Engineer: The target is an archaeal HEPN domain-containing protein, or possibly one domain of it: MEFLKENAEYFERKAHEAINEKPRFVLFFVEQSLQLYVKYILARVLEDYPRTHRLRILFQELSKVDENASEFYEEYSDVMDLIEEAYITARYLGKEYSEKSAKRALEVLSRFKERFGKWLASA

The starting design is a 64-residue minibinder: GPEYEGLSPEEKEEIADLAELMYKDVAGTGMTKEEFLGLFSDDLSPESKRFVSALFEAIKALAA

Predicted starting complex, target first:
């Protein structure tokens, strides 16, 4: 399960690099990072996680661990739709995302780590 | 590789562009295709696996 966290951290670093080079890929990297962070927490606490890329479903499951998950998802629901859309499929290749949307997505990832950091630390 | 070559011209362009961001992280490590797929979730759909495999092939081509 530690590989889930390590891989989430990799995609997070790529998102921060991408904002200055190819901002349109920031949402792709943020989606991968968030998906893996949530799966890491669920695997660690519940010993299982939903086999899906759908952030809405993953955050619904996370609410069983931390009730703030639903509030967080709703607080950022507009940008969550964009981040989820950026999931790796042929349907989204070539999609252009604004720099403003990319910066918003990085904010979501940063605030996720602040709000759920206790679940990401070794316990 | 066969996954990359099977893509439309538009898809090839996008995957090559994404590979530019990632190839230095991957090529220098000796990472296999299976390890690269493992960076993503363990529940990739067949379509997503093809996408990620094509990305890996593009990365390896840039590193050559």

Analyst: All structures and binding changes here are computed predictions, not measurements.

Engineer: What is the verdict on the binder mutation E14F: tighter, looser, or the same binding?

Analyst: Tighter, in the prediction. In binder helix 2, Glu14 forms a salt bridge with the target's Arg24 and rests against its Leu93 and Gly94. Phenylalanine lies against the target's Phe25 and Leu93, while the binder's Glu13 takes over the salt bridge. The ring probably suits this hydrophobic patch better, though binder helix 4 loses two hydrogen bonds. E14F is carried forward into the best design so far.

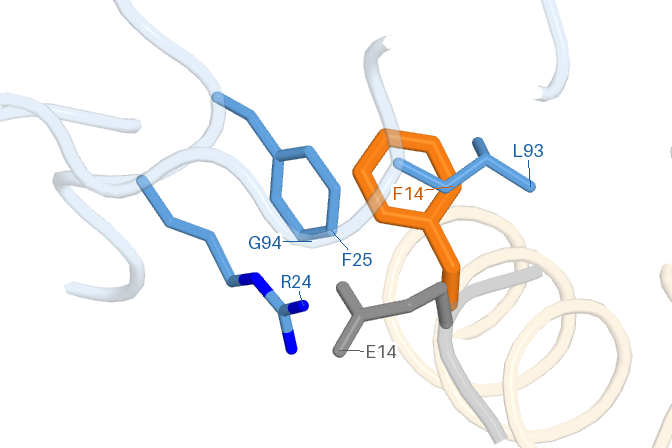
E14F beside target Arg24, Phe25, Leu93 and Gly94, with the old side chain gray, the new one orange and target residues blue. In every panel, a dashed line is a polar contact in that particular model; the discussion ignores those that don't recur across predictions.

Engineer: Could F40L give the binder a tighter hold?

Analyst: No, the predicted hold is much looser. Phe40, in binder helix 3, sits against the target's Phe11, Phe28 and Gln32. Leucine reaches all three but loses the backbone hydrogen bond to Gln32, and several contacts elsewhere disappear. It may be too small to fill this aromatic site.

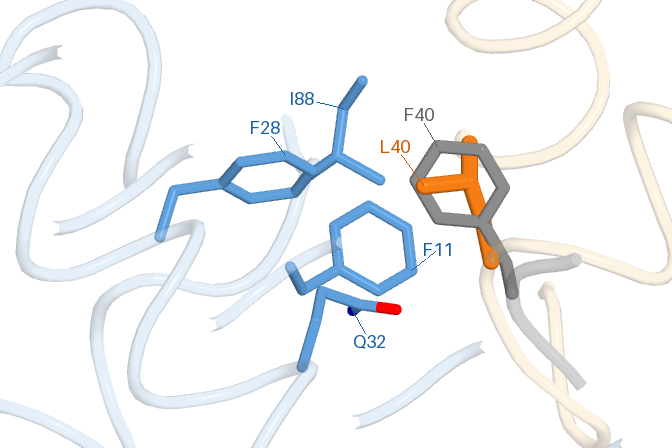
F40L with target Phe11, Phe28, Gln32 and Ile88.

Engineer: True or false: G38Q weakens the binder.

Analyst: False; predicted binding barely shifts. Glycine and glutamine at this helix 3 position both only graze the target's Asn7, so the added side chain seems to have little to engage. Gly38 stays.

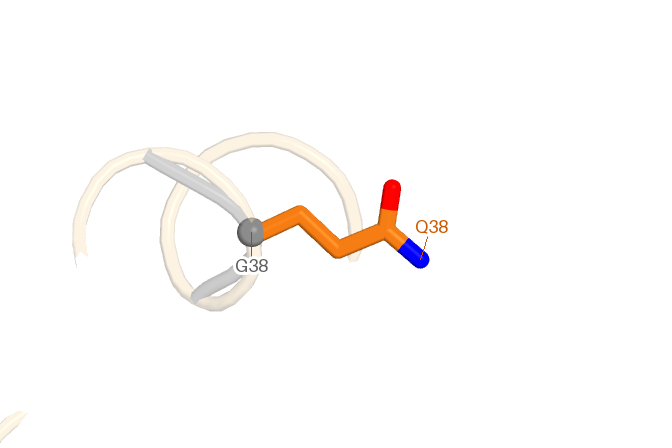
G38Q, with no target residue near enough to draw.

Engineer: If D25Q were the only difference from the best design so far, would binding stay the same?

Analyst: No, it is predicted to fall sharply. Asp25, in binder helix 2, hydrogen-bonds to the target's Tyr10 and forms a salt bridge with its Lys14. Neutral glutamine still touches Tyr10 but loses that hydrogen bond, and offers Lys14 a hydrogen bond in place of the charge pair. A short, negative side chain appears to serve both partners better.

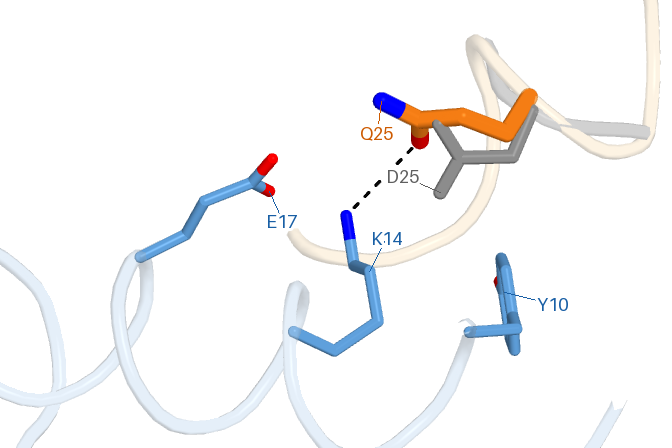
D25Q with target Tyr10, Lys14 and Glu17.

Engineer: Does E11K hurt binding?

Analyst: No, modelled binding is essentially unchanged. Glu11, in binder helix 2, leans on the target's Leu93, and lysine does likewise while also reaching its Ala90. Neither forms a salt bridge with the target, which may be why reversing the charge matters little. The mutation is not kept.

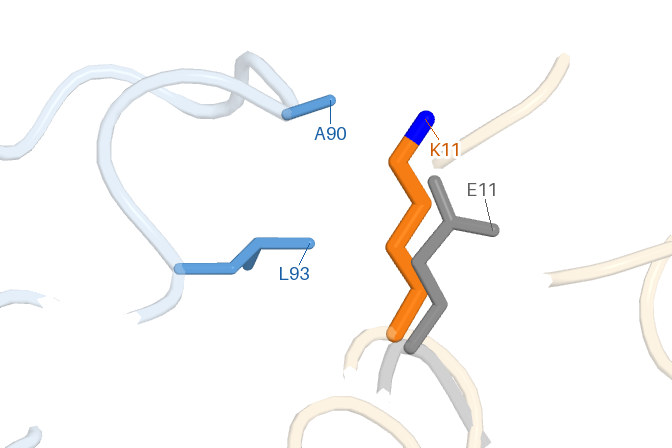
E11K with target Ala90 and Leu93.

Engineer: Is D25W harmful or helpful to the complex?

Analyst: Very harmful, by the prediction. Tryptophan lies against the target's Asn7 and Tyr10 but gives up aspartate's hydrogen bond to Tyr10 and salt bridge with Lys14. Bulk apparently cannot replace those polar links.

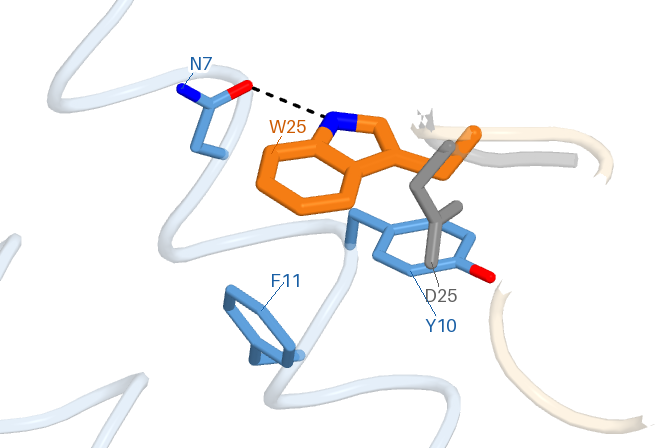
D25W with target Asn7, Tyr10 and Phe11, the old binder overlaid on the new pose.

Engineer: Tighter, looser, or the same with E10R?

Analyst: About the same, as computed. The binder's Glu10, in helix 2, only brushes the target's Leu93 and Gly94, and arginine brushes just Gly94. The position seems too peripheral for its charge to matter, and Glu10 remains.

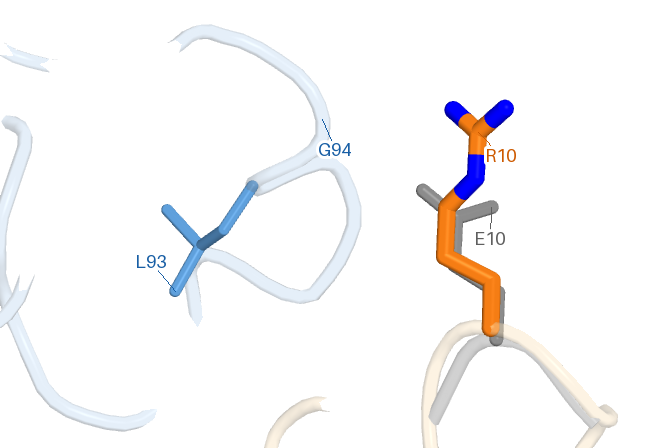
E10R with target Leu93 and Gly94.

Engineer: Could E47Q tighten the hold?

Analyst: No, the expected hold stays similar. Glu47, in binder helix 4, hardly meets the target's Thr89, and glutamine adds only a glancing contact with its Arg91. With so little changed, the best design so far stands.

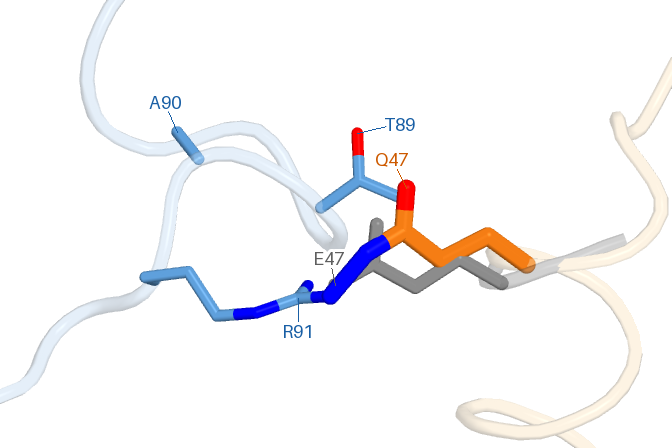
E47Q with target Thr89, Ala90 and Arg91.

Engineer: True or false: F40V makes the binder weaker.

Analyst: True, it is predicted to be far weaker. Valine keeps the backbone hydrogen bond to the target's Gln32 but loses the ring's packing against Phe11, Phe28 and Gln32. The binder's Ser41 gains hydrogen bonds to the target's Gln35 and Tyr87, which apparently cannot make up for the vacated space.

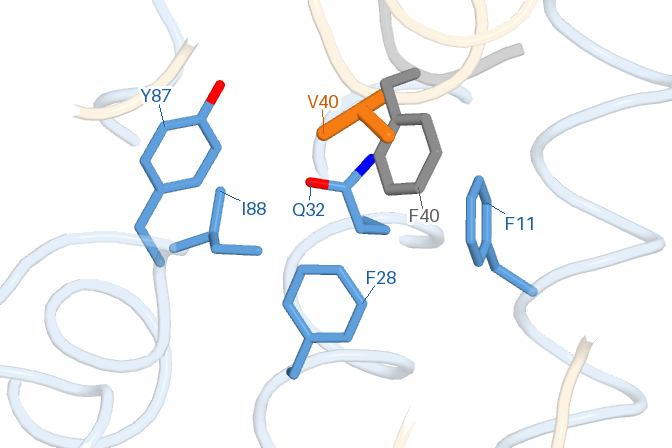
F40V with target Phe11, Phe28, Gln32, Tyr87 and Ile88.

Engineer: With D25P as the only change, would binding stay the same?

Analyst: No, the prediction shows a large decrease. Proline touches the target's Tyr10 but can supply neither aspartate's hydrogen bond to it nor the salt bridge with Lys14. It may also strain the helix, although glutamine and tryptophan fare badly too, pointing to the lost polar links as the shared cause.

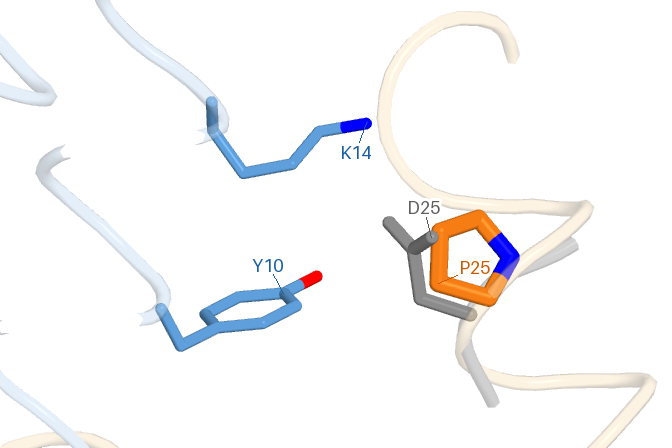
D25P with target Tyr10 and Lys14.

Engineer: Does F40G hurt binding?

Analyst: Yes, it badly hurts predicted binding. With no side chain, the packing against the target's Phe11, Phe28 and Gln32 vanishes. The binder shifts its pose, and Gly40 makes a backbone hydrogen bond to the target's Lys39 instead. Together with leucine and valine, this suggests the ring anchors the binder.

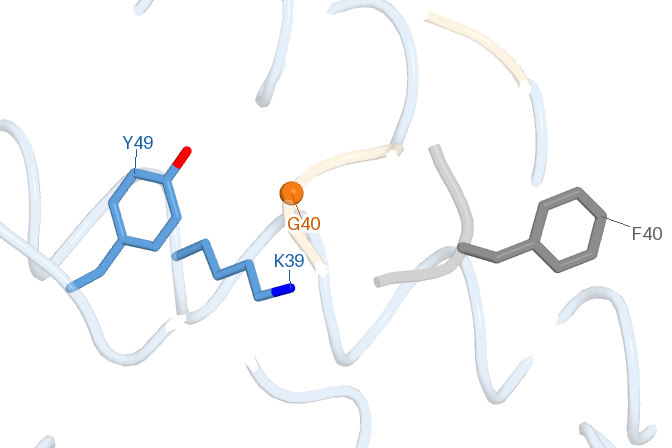
F40G with target Lys39 and Tyr49, the old binder overlaid on the new pose.

Engineer: Is L39F harmful or helpful?

Analyst: Neither; it is modelled as roughly neutral. Leu39, in binder helix 3, nestles against the target's Asn7, Tyr10 and Phe11, with a backbone hydrogen bond to Asn7. Phenylalanine preserves all of that, so leucine seems large enough already, and it stays.

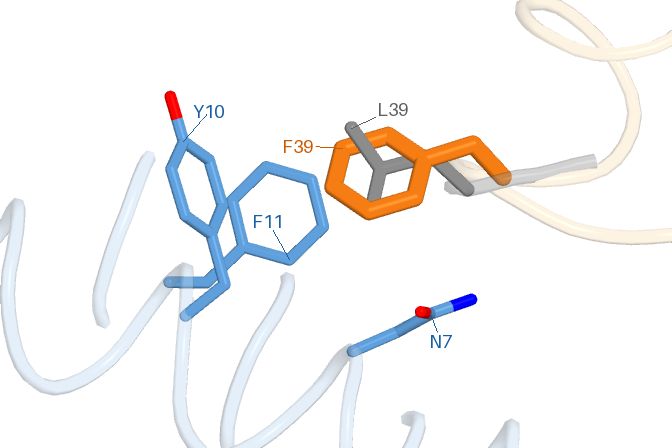
L39F with target Asn7, Tyr10 and Phe11.

Engineer: What is the verdict on F14W?

Analyst: Much the same predicted binding. Tryptophan keeps phenylalanine's contacts with the target's Phe25 and Leu93 and extends to its Phe28. The patch seems to accept either aromatic without rewarding the larger one, so the binder keeps Phe14.

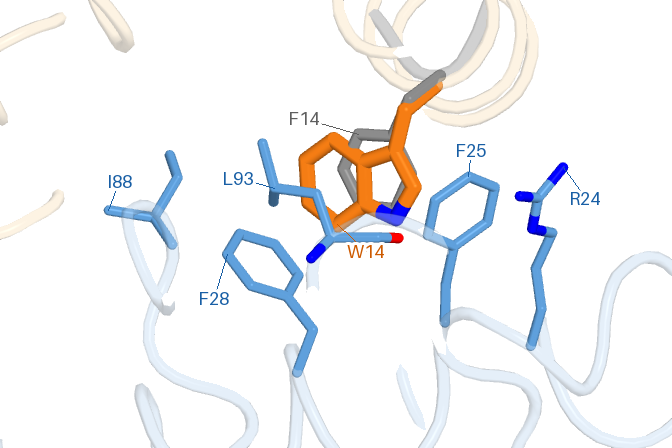
F14W with target Arg24, Phe25, Phe28, Ile88 and Leu93.

Engineer: Could E11Q give a tighter hold?

Analyst: Yes, the computed hold is tighter. Glutamine rests on the target's Leu93 just as glutamate does, so its own contacts do not explain the gain. Elsewhere, the binder's Phe14 now meets the target's Arg24 and Gly94, and its Phe51 meets the target's Ala90. Since lysine brings no gain, losing the negative charge is not enough; a neutral side chain may let this region settle closer. E11Q joins E14F in the best design so far.

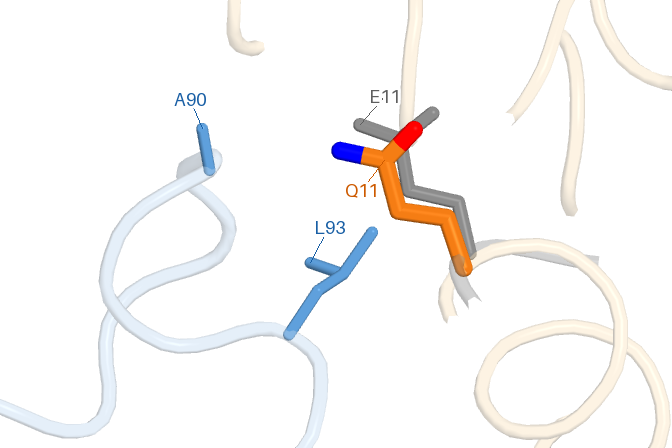
E11Q with target Ala90 and Leu93.

Engineer: True or false: D43Y weakens binding.

Analyst: True, the prediction is weaker. Asp43, in the loop between binder helices 3 and 4, forms a salt bridge with the target's Lys39, touches its Arg51 and hydrogen-bonds to the backbone of its Thr52. Tyrosine lies against Arg51 and Thr52 but loses both polar links. This positively charged patch likely prefers an acid.

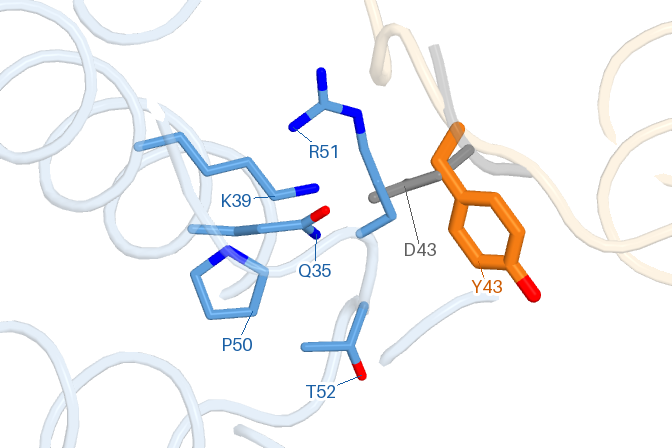
D43Y with target Gln35, Lys39, Pro50, Arg51 and Thr52.

Engineer: Would binding stay the same with L18A as the only difference?

Analyst: No, it is expected to decrease. Leu18, in binder helix 2, fits against the target's Phe25, Phe28 and Phe29. Alanine reaches only Phe25, probably leaving a gap in this hydrophobic cluster.

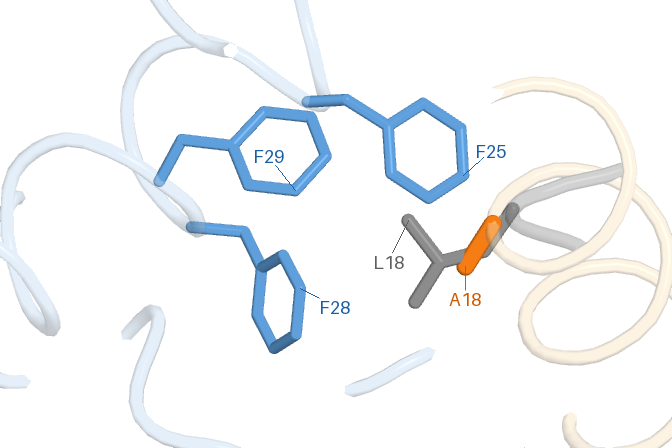
L18A with target Phe25, Phe28 and Phe29.

Engineer: Does L39I hurt binding?

Analyst: No, predicted binding hardly changes. Isoleucine still sits against the target's Asn7 and Phe11, though leucine's contact with Tyr10 and its backbone hydrogen bond to Asn7 are gone. Those two appear dispensable here. With no gain, the binder retains Leu39.

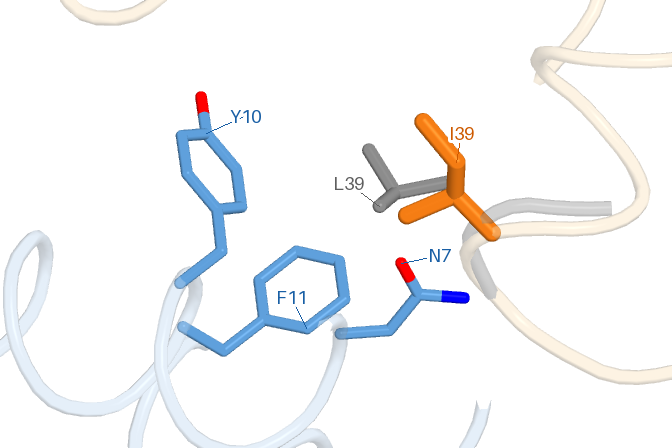
L39I with target Asn7, Tyr10 and Phe11.

Engineer: Is D17P harmful or helpful to the complex?

Analyst: Harmful, in the prediction. Asp17, in binder helix 2, forms salt bridges with the target's Lys22 and Arg24. Proline keeps the packing against the target's Lys22 and Phe25 but loses both bridges, and the binder's Glu13 also lets go of Arg24. Lost charge and a distorted helix could both contribute, and this candidate cannot separate them.

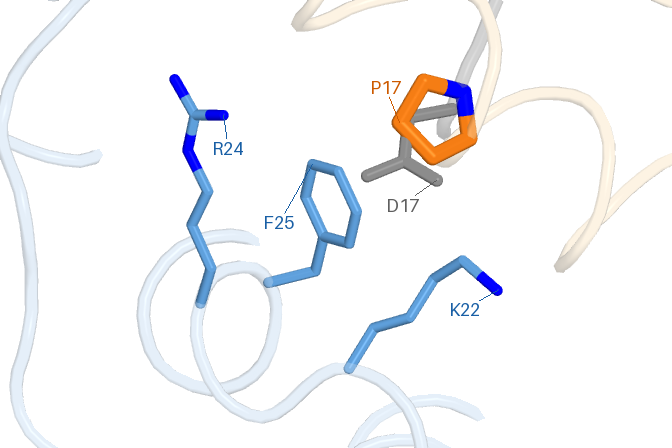
D17P with target Lys22, Arg24 and Phe25.

Engineer: Which design is best overall?

Analyst: The one carrying E11Q/E14F. It is predicted to bind better than the start, with a confidently modelled interface.

Its sequence is: GPEYEGLSPEQKEFIADLAELMYKDVAGTGMTKEEFLGLFSDDLSPESKRFVSALFEAIKALAA

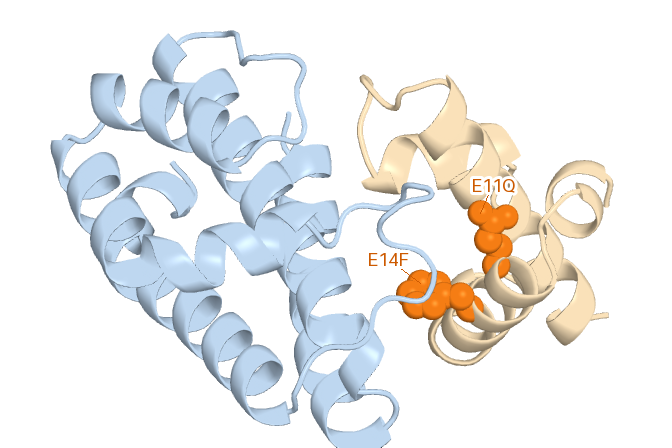
The final complex, with the target pale blue, the binder pale orange and the side chains that differ from the start as orange spheres.

Engineer: What does this target want from a binder?

Analyst: The predictions favor a hydrophobic core flanked by acids. On the binder, that means phenylalanine at 40 against the target's Phe11 and Phe28, leucine at 18 against its Phe25, Phe28 and Phe29, and an aromatic at 14 beside its Phe25 and Leu93. Around these, they favor aspartate at binder position 25 for the target's Tyr10 and Lys14, at 17 for its Lys22 and Arg24, and at 43 for its Lys39 and Thr52.

Glutamine is preferred at binder position 11, for less clear reasons. Position 39 accepts leucine, isoleucine or phenylalanine, while 10, 38 and 47 tolerate the changes tried. The predictions argue against shrinking binder residues 18 and 40 or trading away those three aspartates, with the largest losses at 25 and 40.